Client: How does a nanobody grip a site where exposed greasy side chains sit among charged ones? My target is the THUMP domain of a probable tRNA sulfurtransferase from Sulfurisphaera tokodaii.

Target: KGDFSKLSKVFGIASFSPADVISFSKLQDIVDFVKNKYAEKVKGKKFAIRVRRVGKHNFTSLDAAKVIGSSLYPYSSGVDLENPEIEIHVDIRQDYAYVYDKV

Starting nanobody: QVQLQESGGGLVQAGGSLRLSCTTSGFTSSLKTVSWFRQAPGEEREFVGAIFIRGGSTYYADSVKGRFTISRDNAKNTFYLQMNSLKTEDTAVYYCAANPRKSTSEADMDYWGQGTQVTVSS

Structure prediction before any mutation:
Amino acid sequence: KGDFSKLSKVFGIASFSPADVISFSKLQDIVDFVKNKYAEKVKGKKFAIRVRRVGKHNFTSLDAAKVIGSSLYPYSSGVDLENPEIEIHVDIRQDYAYVYDKV
Amino acid sequence: QVQLQESGGGLVQAGGSLRLSCTTSGFTSSLKTVSWFRQAPGEEREFVGAIFIRGGSTYYADSVKGRFTISRDNAKNTFYLQMNSLKTEDTAVYYCAANPRKSTSEADMDYWGQGTQVTVSS
């Protein structure tokens, strides 16, 4: 686990959060982490999940976005892929993933 | 120029099943989201579930998750809400709605059906 991504300065411009790095063995590990991290943050907000995936897995990027999005949906005001109020990024590698957001 | 018509409502015993249909007509190629909402008497309209037409992603309210399923027919002009294990709390007028955006928000729905009554008796 580590987070050394460059941070944008926030004075009236959009910013990205630092990334969490997590290890996983199955998609549910990622889903559980993302749900735990973002359930409170999506309250009252429209959100979007953006997944990039590199590696060999028994799921696609769409599968991951669908399951992650479904897990967060009940806490939110809805999904909006065009104008989300919070954009949650999950960059999946072979056995680890980067998780961060843009507001 | 998009019209939605619900059908399939009725009276059903608790524990039973019912399938609602939402038939779309008009300029439907622009639609990206179809959603189901419901409203019981004296209550605010609430989200039931939604499907993004491309990709088939579905979302459900916690109160119906695992019991209700949204699907689409082969002709791609009809969307279904399969309701299983019905409870008296599911009694409501059910509406389908649609929009040309990938948004599940009620406020973003441009087109609404007239509604179909579902009554679940104990």

Consultant: It has to cover the nonpolar patches while leaving the charges with partners or water. Every structure here is modelled, so each effect on binding is a prediction, not a measurement. Numbering is sequential along each chain, with no antibody scheme.

The target offers a helical face bearing Lys66 and Tyr73, beside a loop running through Val79, Asp80, Leu81 and Glu82. The binder meets them with CDR2, CDR3 and its framework. Each round modifies the best design so far, the incumbent.

Client: The first round pairs S103T with S105R in CDR3. Does that bind more poorly than the start, as my colleague thinks?

Consultant: Yes, it is predicted to bind far more poorly, so the start stays. Binder Ser103 rests against target Asp80, while Ser105 grazes target Lys46 and Ser77. The variant has no reliable pose, and this round cannot separate the two mutations.

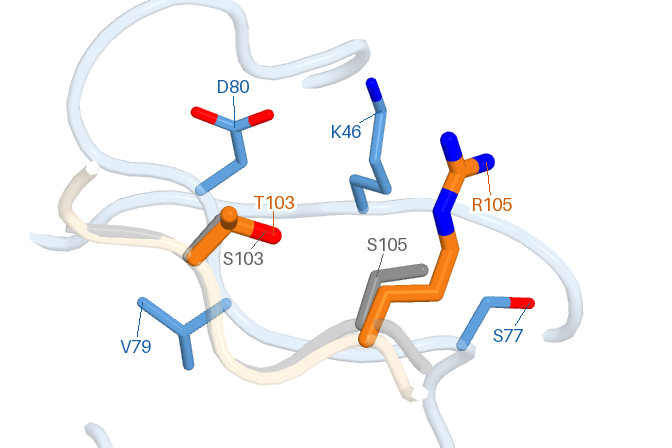
S103T and S105R by target Lys46, Ser77, Val79 and Asp80, with old side chains gray, new ones orange and target residues blue. The close-ups each come from a single predicted structure, whose polar contacts are dashed; the text follows the consensus of the predictions, so the two can differ.

Client: Does S105L alone weaken or strengthen the grip?

Consultant: It weakens the predicted grip and is dropped. Again the binder cannot be placed with confidence. Serine hardly reaches the target, but I infer that this spot may have little room for a bulky replacement.

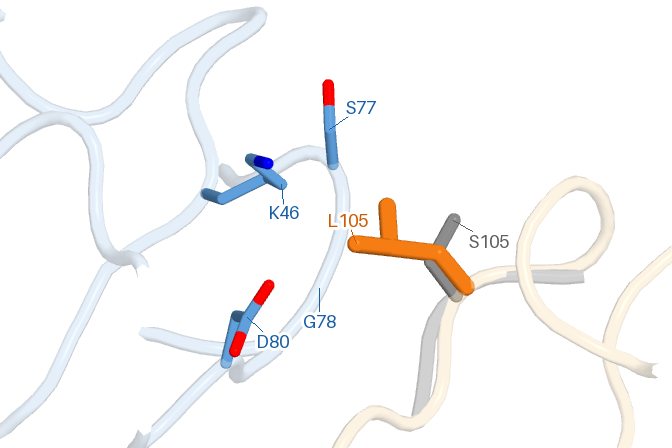
S105L near target Lys46, Ser77, Gly78 and Asp80.

Client: Tell me whether F52I with K102R affects binding.

Consultant: It seems to: predicted binding improves, and both enter the incumbent. In CDR2, Phe52 lies against target Val79 and Leu81, whereas Ile52 meets only Leu81. In CDR3, Arg102 keeps lysine's packing and backbone pairing with Leu81, and adds packing, a backbone hydrogen bond and a salt bridge with target Glu82. Binder Lys32 loses its own bridge to that glutamate. Arginine's broad charged tip plausibly suits Glu82, but neither mutation can take sole credit.

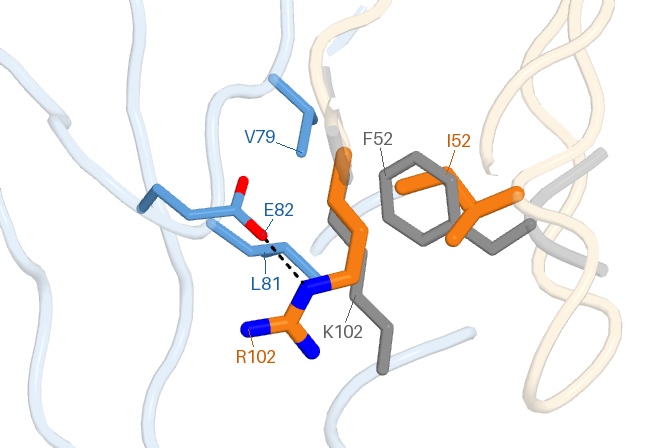
F52I and K102R with target Val79, Leu81 and Glu82.

Client: We are deciding what to keep. Should G55L bind worse than the incumbent?

Consultant: No, it is expected to bind better, and it is kept. This CDR2 position hydrogen-bonds through its backbone to target Lys66 with either residue, so the contacts do not explain the gain.

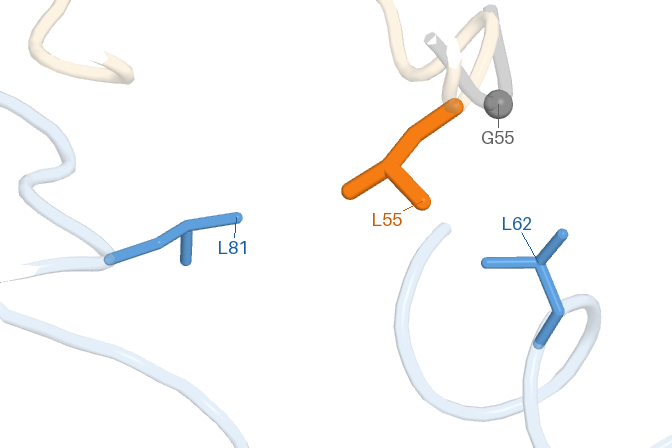
G55L with target Leu62 and Leu81.

Client: My colleague expects Y59T to bind more poorly. Is that true?

Consultant: Yes, far more poorly in the prediction, so tyrosine stays. Binder Tyr59, in CDR2, lies across target Gly69, Tyr73 and Val79, linking helix and loop. Threonine yields no dependable pose, probably because it is too short to cover that surface as a ring does.

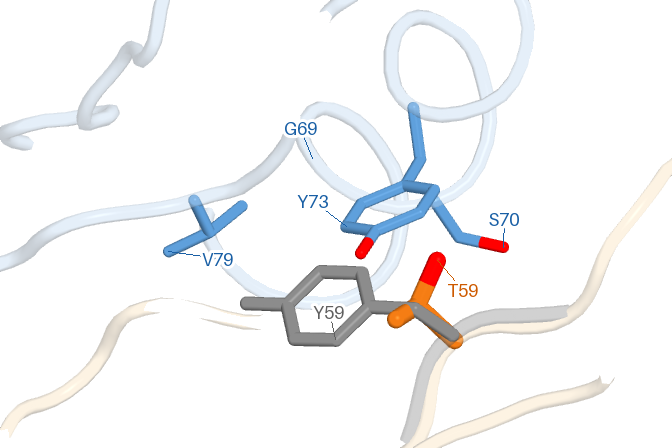
Y59T laid onto the earlier design's pose, with target Gly69, Ser70, Tyr73 and Val79.

Client: Does G56L with Y59N loosen or tighten the hold?

Consultant: It greatly loosens the computed hold, and neither is kept. Binder Gly56 only brushes target Lys66, while asparagine at 59 replaces a well-packed ring with a small polar group. I suspect the lost ring, but there is no trustworthy pose, and the leucine may contribute.

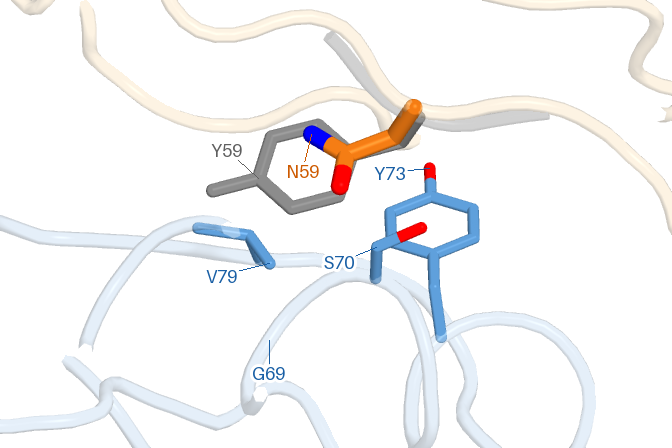
Y59N laid onto the earlier design's pose, with target Gly69, Ser70, Tyr73 and Val79.

Client: Does combining G56S with Y59T affect binding?

Consultant: Predicted binding weakens sharply, and the incumbent stands. No convincing pose emerges. Y59T does comparable damage alone, so serine at the binder's lightly engaged position 56 evidently cannot make up for the ring.

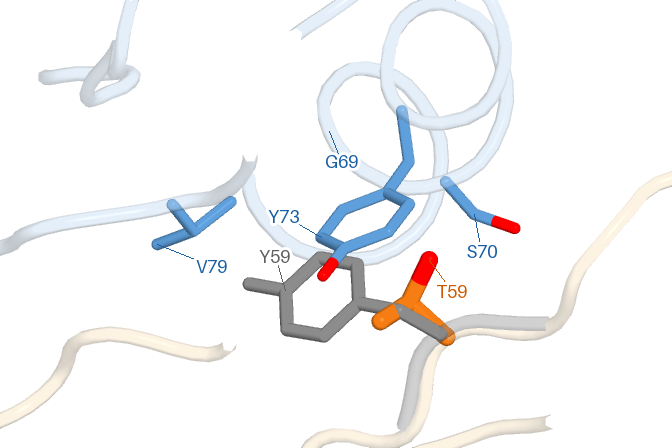
Y59T from this pair, overlaid on the earlier design's pose beside target Gly69, Ser70, Tyr73 and Val79.

Client: Should we expect T58S to bind worse?

Consultant: No, it is predicted to bind about the same, so Thr58 stays. Either side chain at this CDR2 position just skims target Ser70, suggesting that threonine's methyl group matters little. Binder Ser57 settles against target Lys66, without evident benefit.

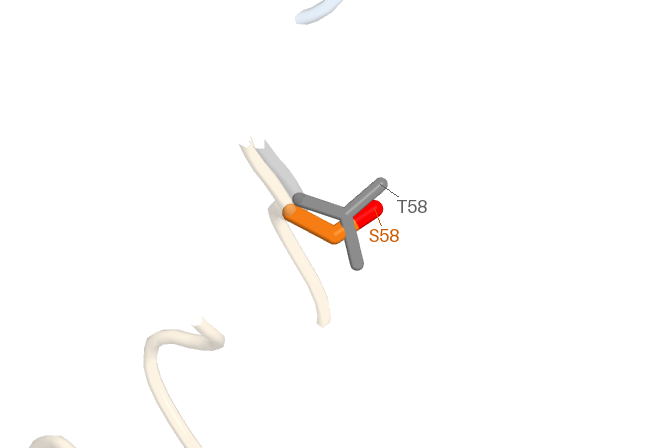
T58S, with no target residue close enough to draw.

Client: Is my colleague correct that S103N binds more poorly?

Consultant: No, it binds more strongly in the model and becomes the incumbent. Binder Asn103 keeps serine's packing against target Asp80 and adds a hydrogen bond to it, as a longer amide side chain can. Binder Asp108 also ceases to sit close to Asp80's like charge. Either change could help.

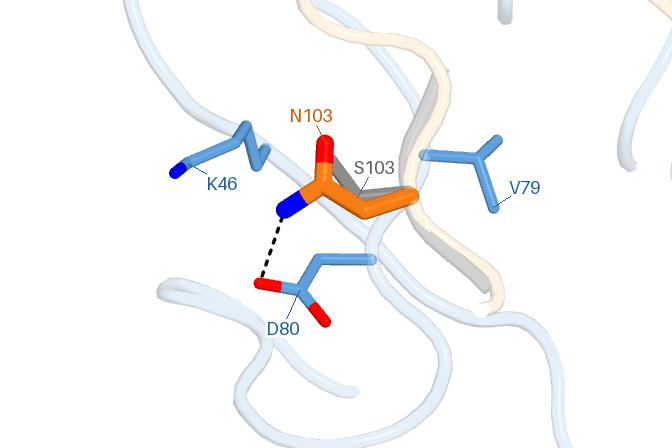
S103N with target Lys46, Val79 and Asp80.

Client: Does G56A weaken or strengthen the grip?

Consultant: Neither: the predicted grip is essentially unchanged, and glycine stays. Both residues make only glancing contact with target Lys66, so an added methyl seems to find little to do.

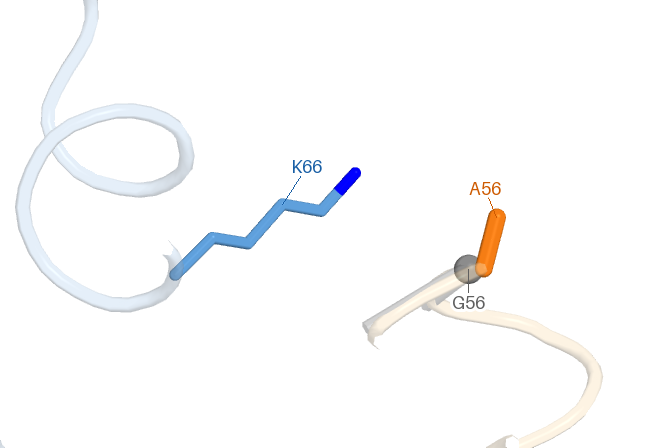
G56A beside target Lys66.

Client: Tell me whether S57G makes a difference.

Consultant: It seems to: modelled binding weakens, so serine stays. Both residues hardly reach target Lys66, but contacts shift elsewhere. Binder Leu55 gains packing against target Leu62 and loses its backbone bond to Lys66, while binder Arg102 loses its backbone bond and salt bridge to target Glu82. A more flexible CDR2 may alter how the whole binder sits.

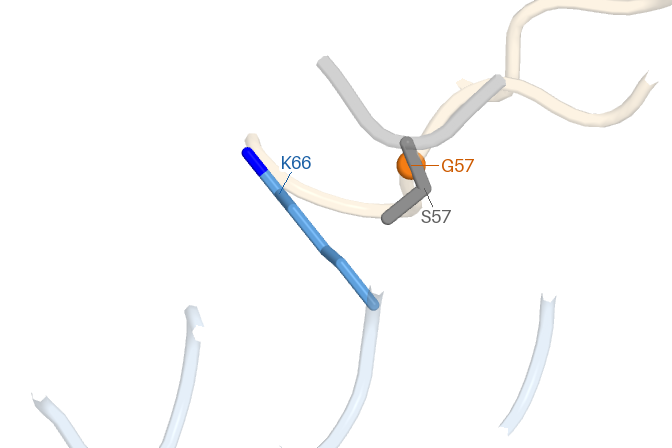
S57G beside target Lys66.

Client: Should R102Q bind worse than the incumbent?

Consultant: No, the prediction is about the same, and arginine stays. Glutamine preserves the packing and backbone bonds with target Leu81 and Glu82, replacing the salt bridge with a hydrogen bond. Binder Lys32 regains its bridge to Glu82, which may compensate. A charge at 102 therefore looks optional.

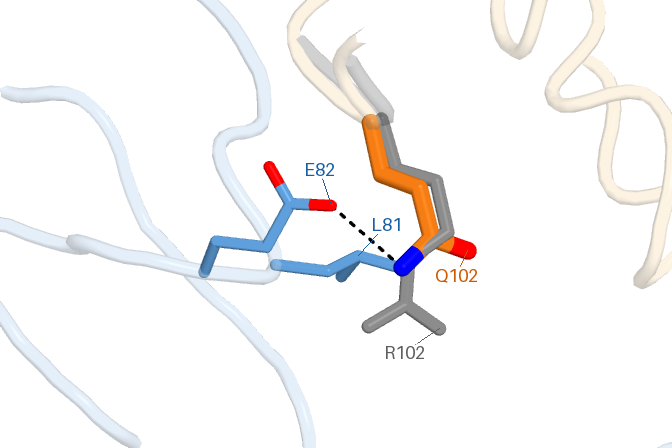
R102Q with target Leu81 and Glu82.

Client: My colleague thinks G56D binds more poorly. Does it?

Consultant: No, predicted binding is comparable, and the incumbent stands. Aspartate might seem a natural partner for target Lys66, but like glycine it merely grazes it, forming no salt bridge. Binder Lys65 loses a hydrogen bond to target Ser70 at no apparent cost.

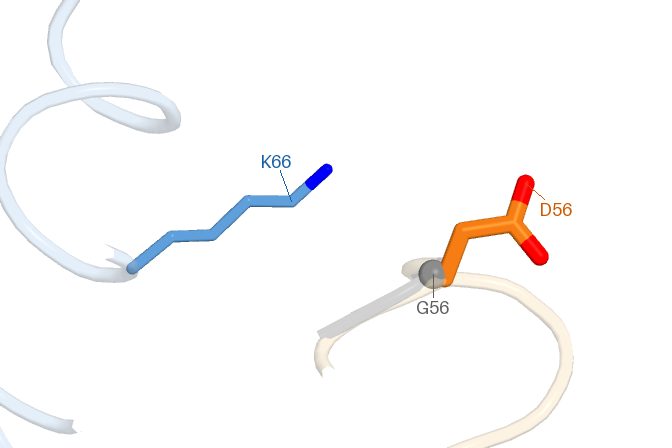
G56D beside target Lys66.

Client: On the present incumbent, does Y59T weaken or strengthen the hold?

Consultant: It weakens the predicted hold severely and is dropped. Without the ring against target Gly69, Tyr73 and Val79, the pose is again uncertain. Gaining Asn103 has apparently not reduced the binder's reliance on tyrosine.

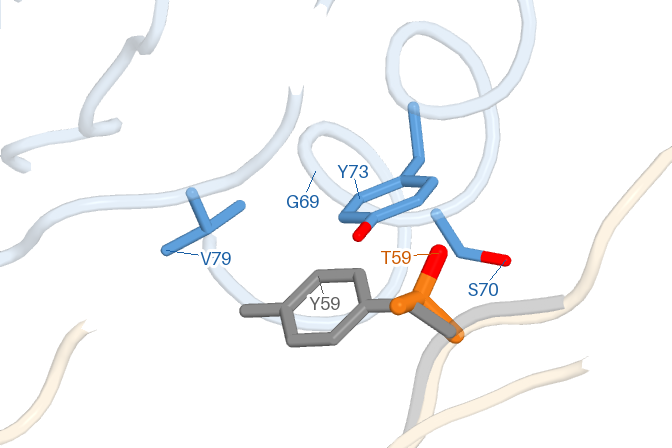
Y59T superimposed on the earlier design's pose, with target Gly69, Ser70, Tyr73 and Val79.

Client: Does N103D affect binding?

Consultant: It doesn't appear to in the model, so asparagine stays. Aspartate still rests against target Asp80, but loses the hydrogen bond and brings a like charge close. In exchange it gains packing and a salt bridge with target Lys46. These effects plausibly cancel.

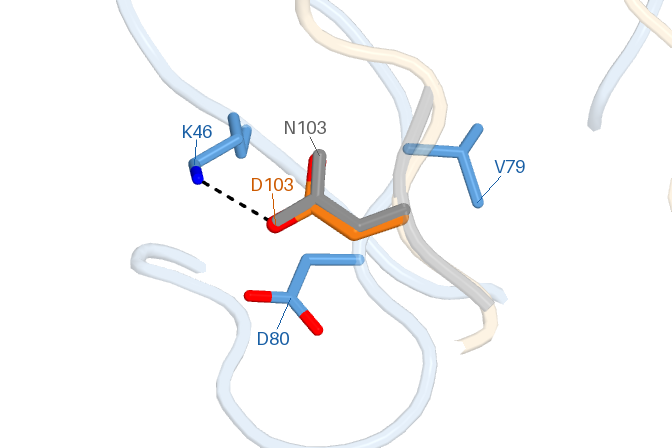
N103D with target Lys46, Val79 and Asp80.

Client: Would D108E bind worse than what we have?

Consultant: No, it is expected to bind about the same, and is not adopted. Asp108 in CDR3 forms a salt bridge with target Lys46, which the longer glutamate scarcely contacts. Binder Lys65 also loses a hydrogen bond to target Ser70. Neither interaction seems decisive.

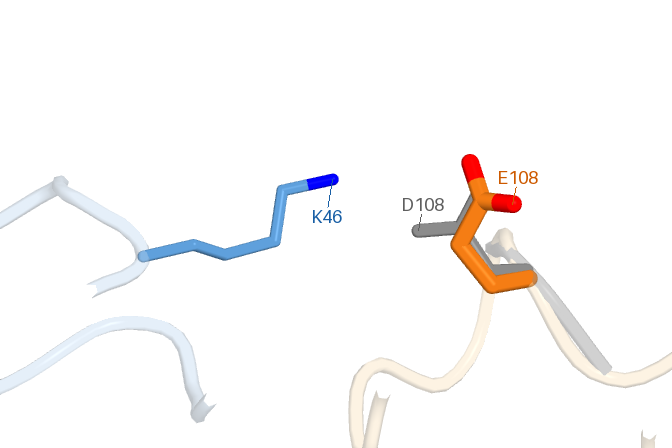
D108E beside target Lys46.

Client: And is L55I the poorer binder, as my colleague suspects?

Consultant: No, computed binding is comparable, so leucine stays. Isoleucine keeps the backbone bond to target Lys66 and adds packing against target Leu62, with no clear reward.

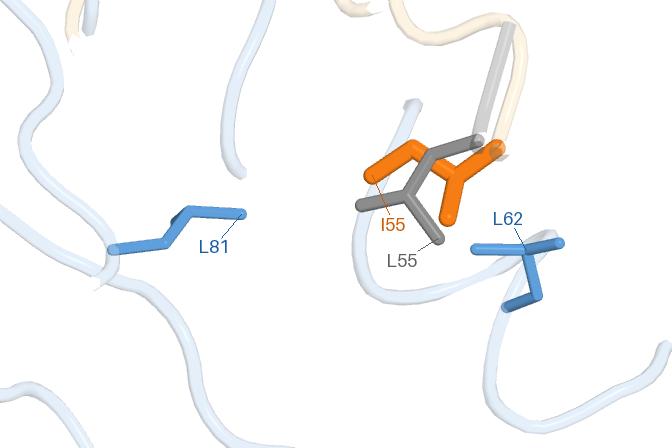
L55I with target Leu62 and Leu81.

Client: Which design is best overall?

Consultant: The one carrying F52I, G55L, K102R and S103N. It is predicted to bind far better than the start, with a confidently modelled interface.

Final nanobody: QVQLQESGGGLVQAGGSLRLSCTTSGFTSSLKTVSWFRQAPGEEREFVGAIIIRLGSTYYADSVKGRFTISRDNAKNTFYLQMNSLKTEDTAVYYCAANPRRNTSEADMDYWGQGTQVTVSS

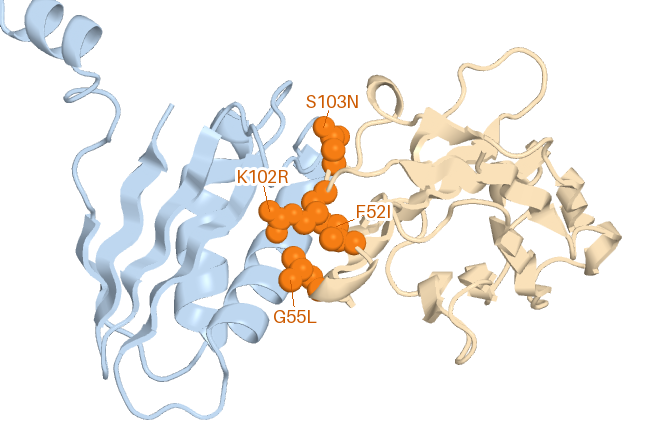
The whole final complex, with the target pale blue, the binder pale orange and side chains that differ from the start as orange spheres.

Client: What does this target want from a binder?

Consultant: The predictions favor tyrosine at binder position 59, covering target Gly69, Tyr73 and Val79. Nearby they favor leucine or isoleucine at 55 and serine at 57. Ile52 is supported only together with the change at 102.

Along the target loop, they favor backbone pairing from binder positions 102 and 104, a long hydrogen-bond donor such as arginine or glutamine at 102, and asparagine or aspartate at 103. Binder Thr104 and Phe47 meet target Tyr73, and binder Asp62 meets target Pro74, though no round tests them.

Avoid small polar residues at binder position 59, glycine at 57 and probably bulk at 105. Expect little from alanine or aspartate at 56, serine at 58 or glutamate at 108.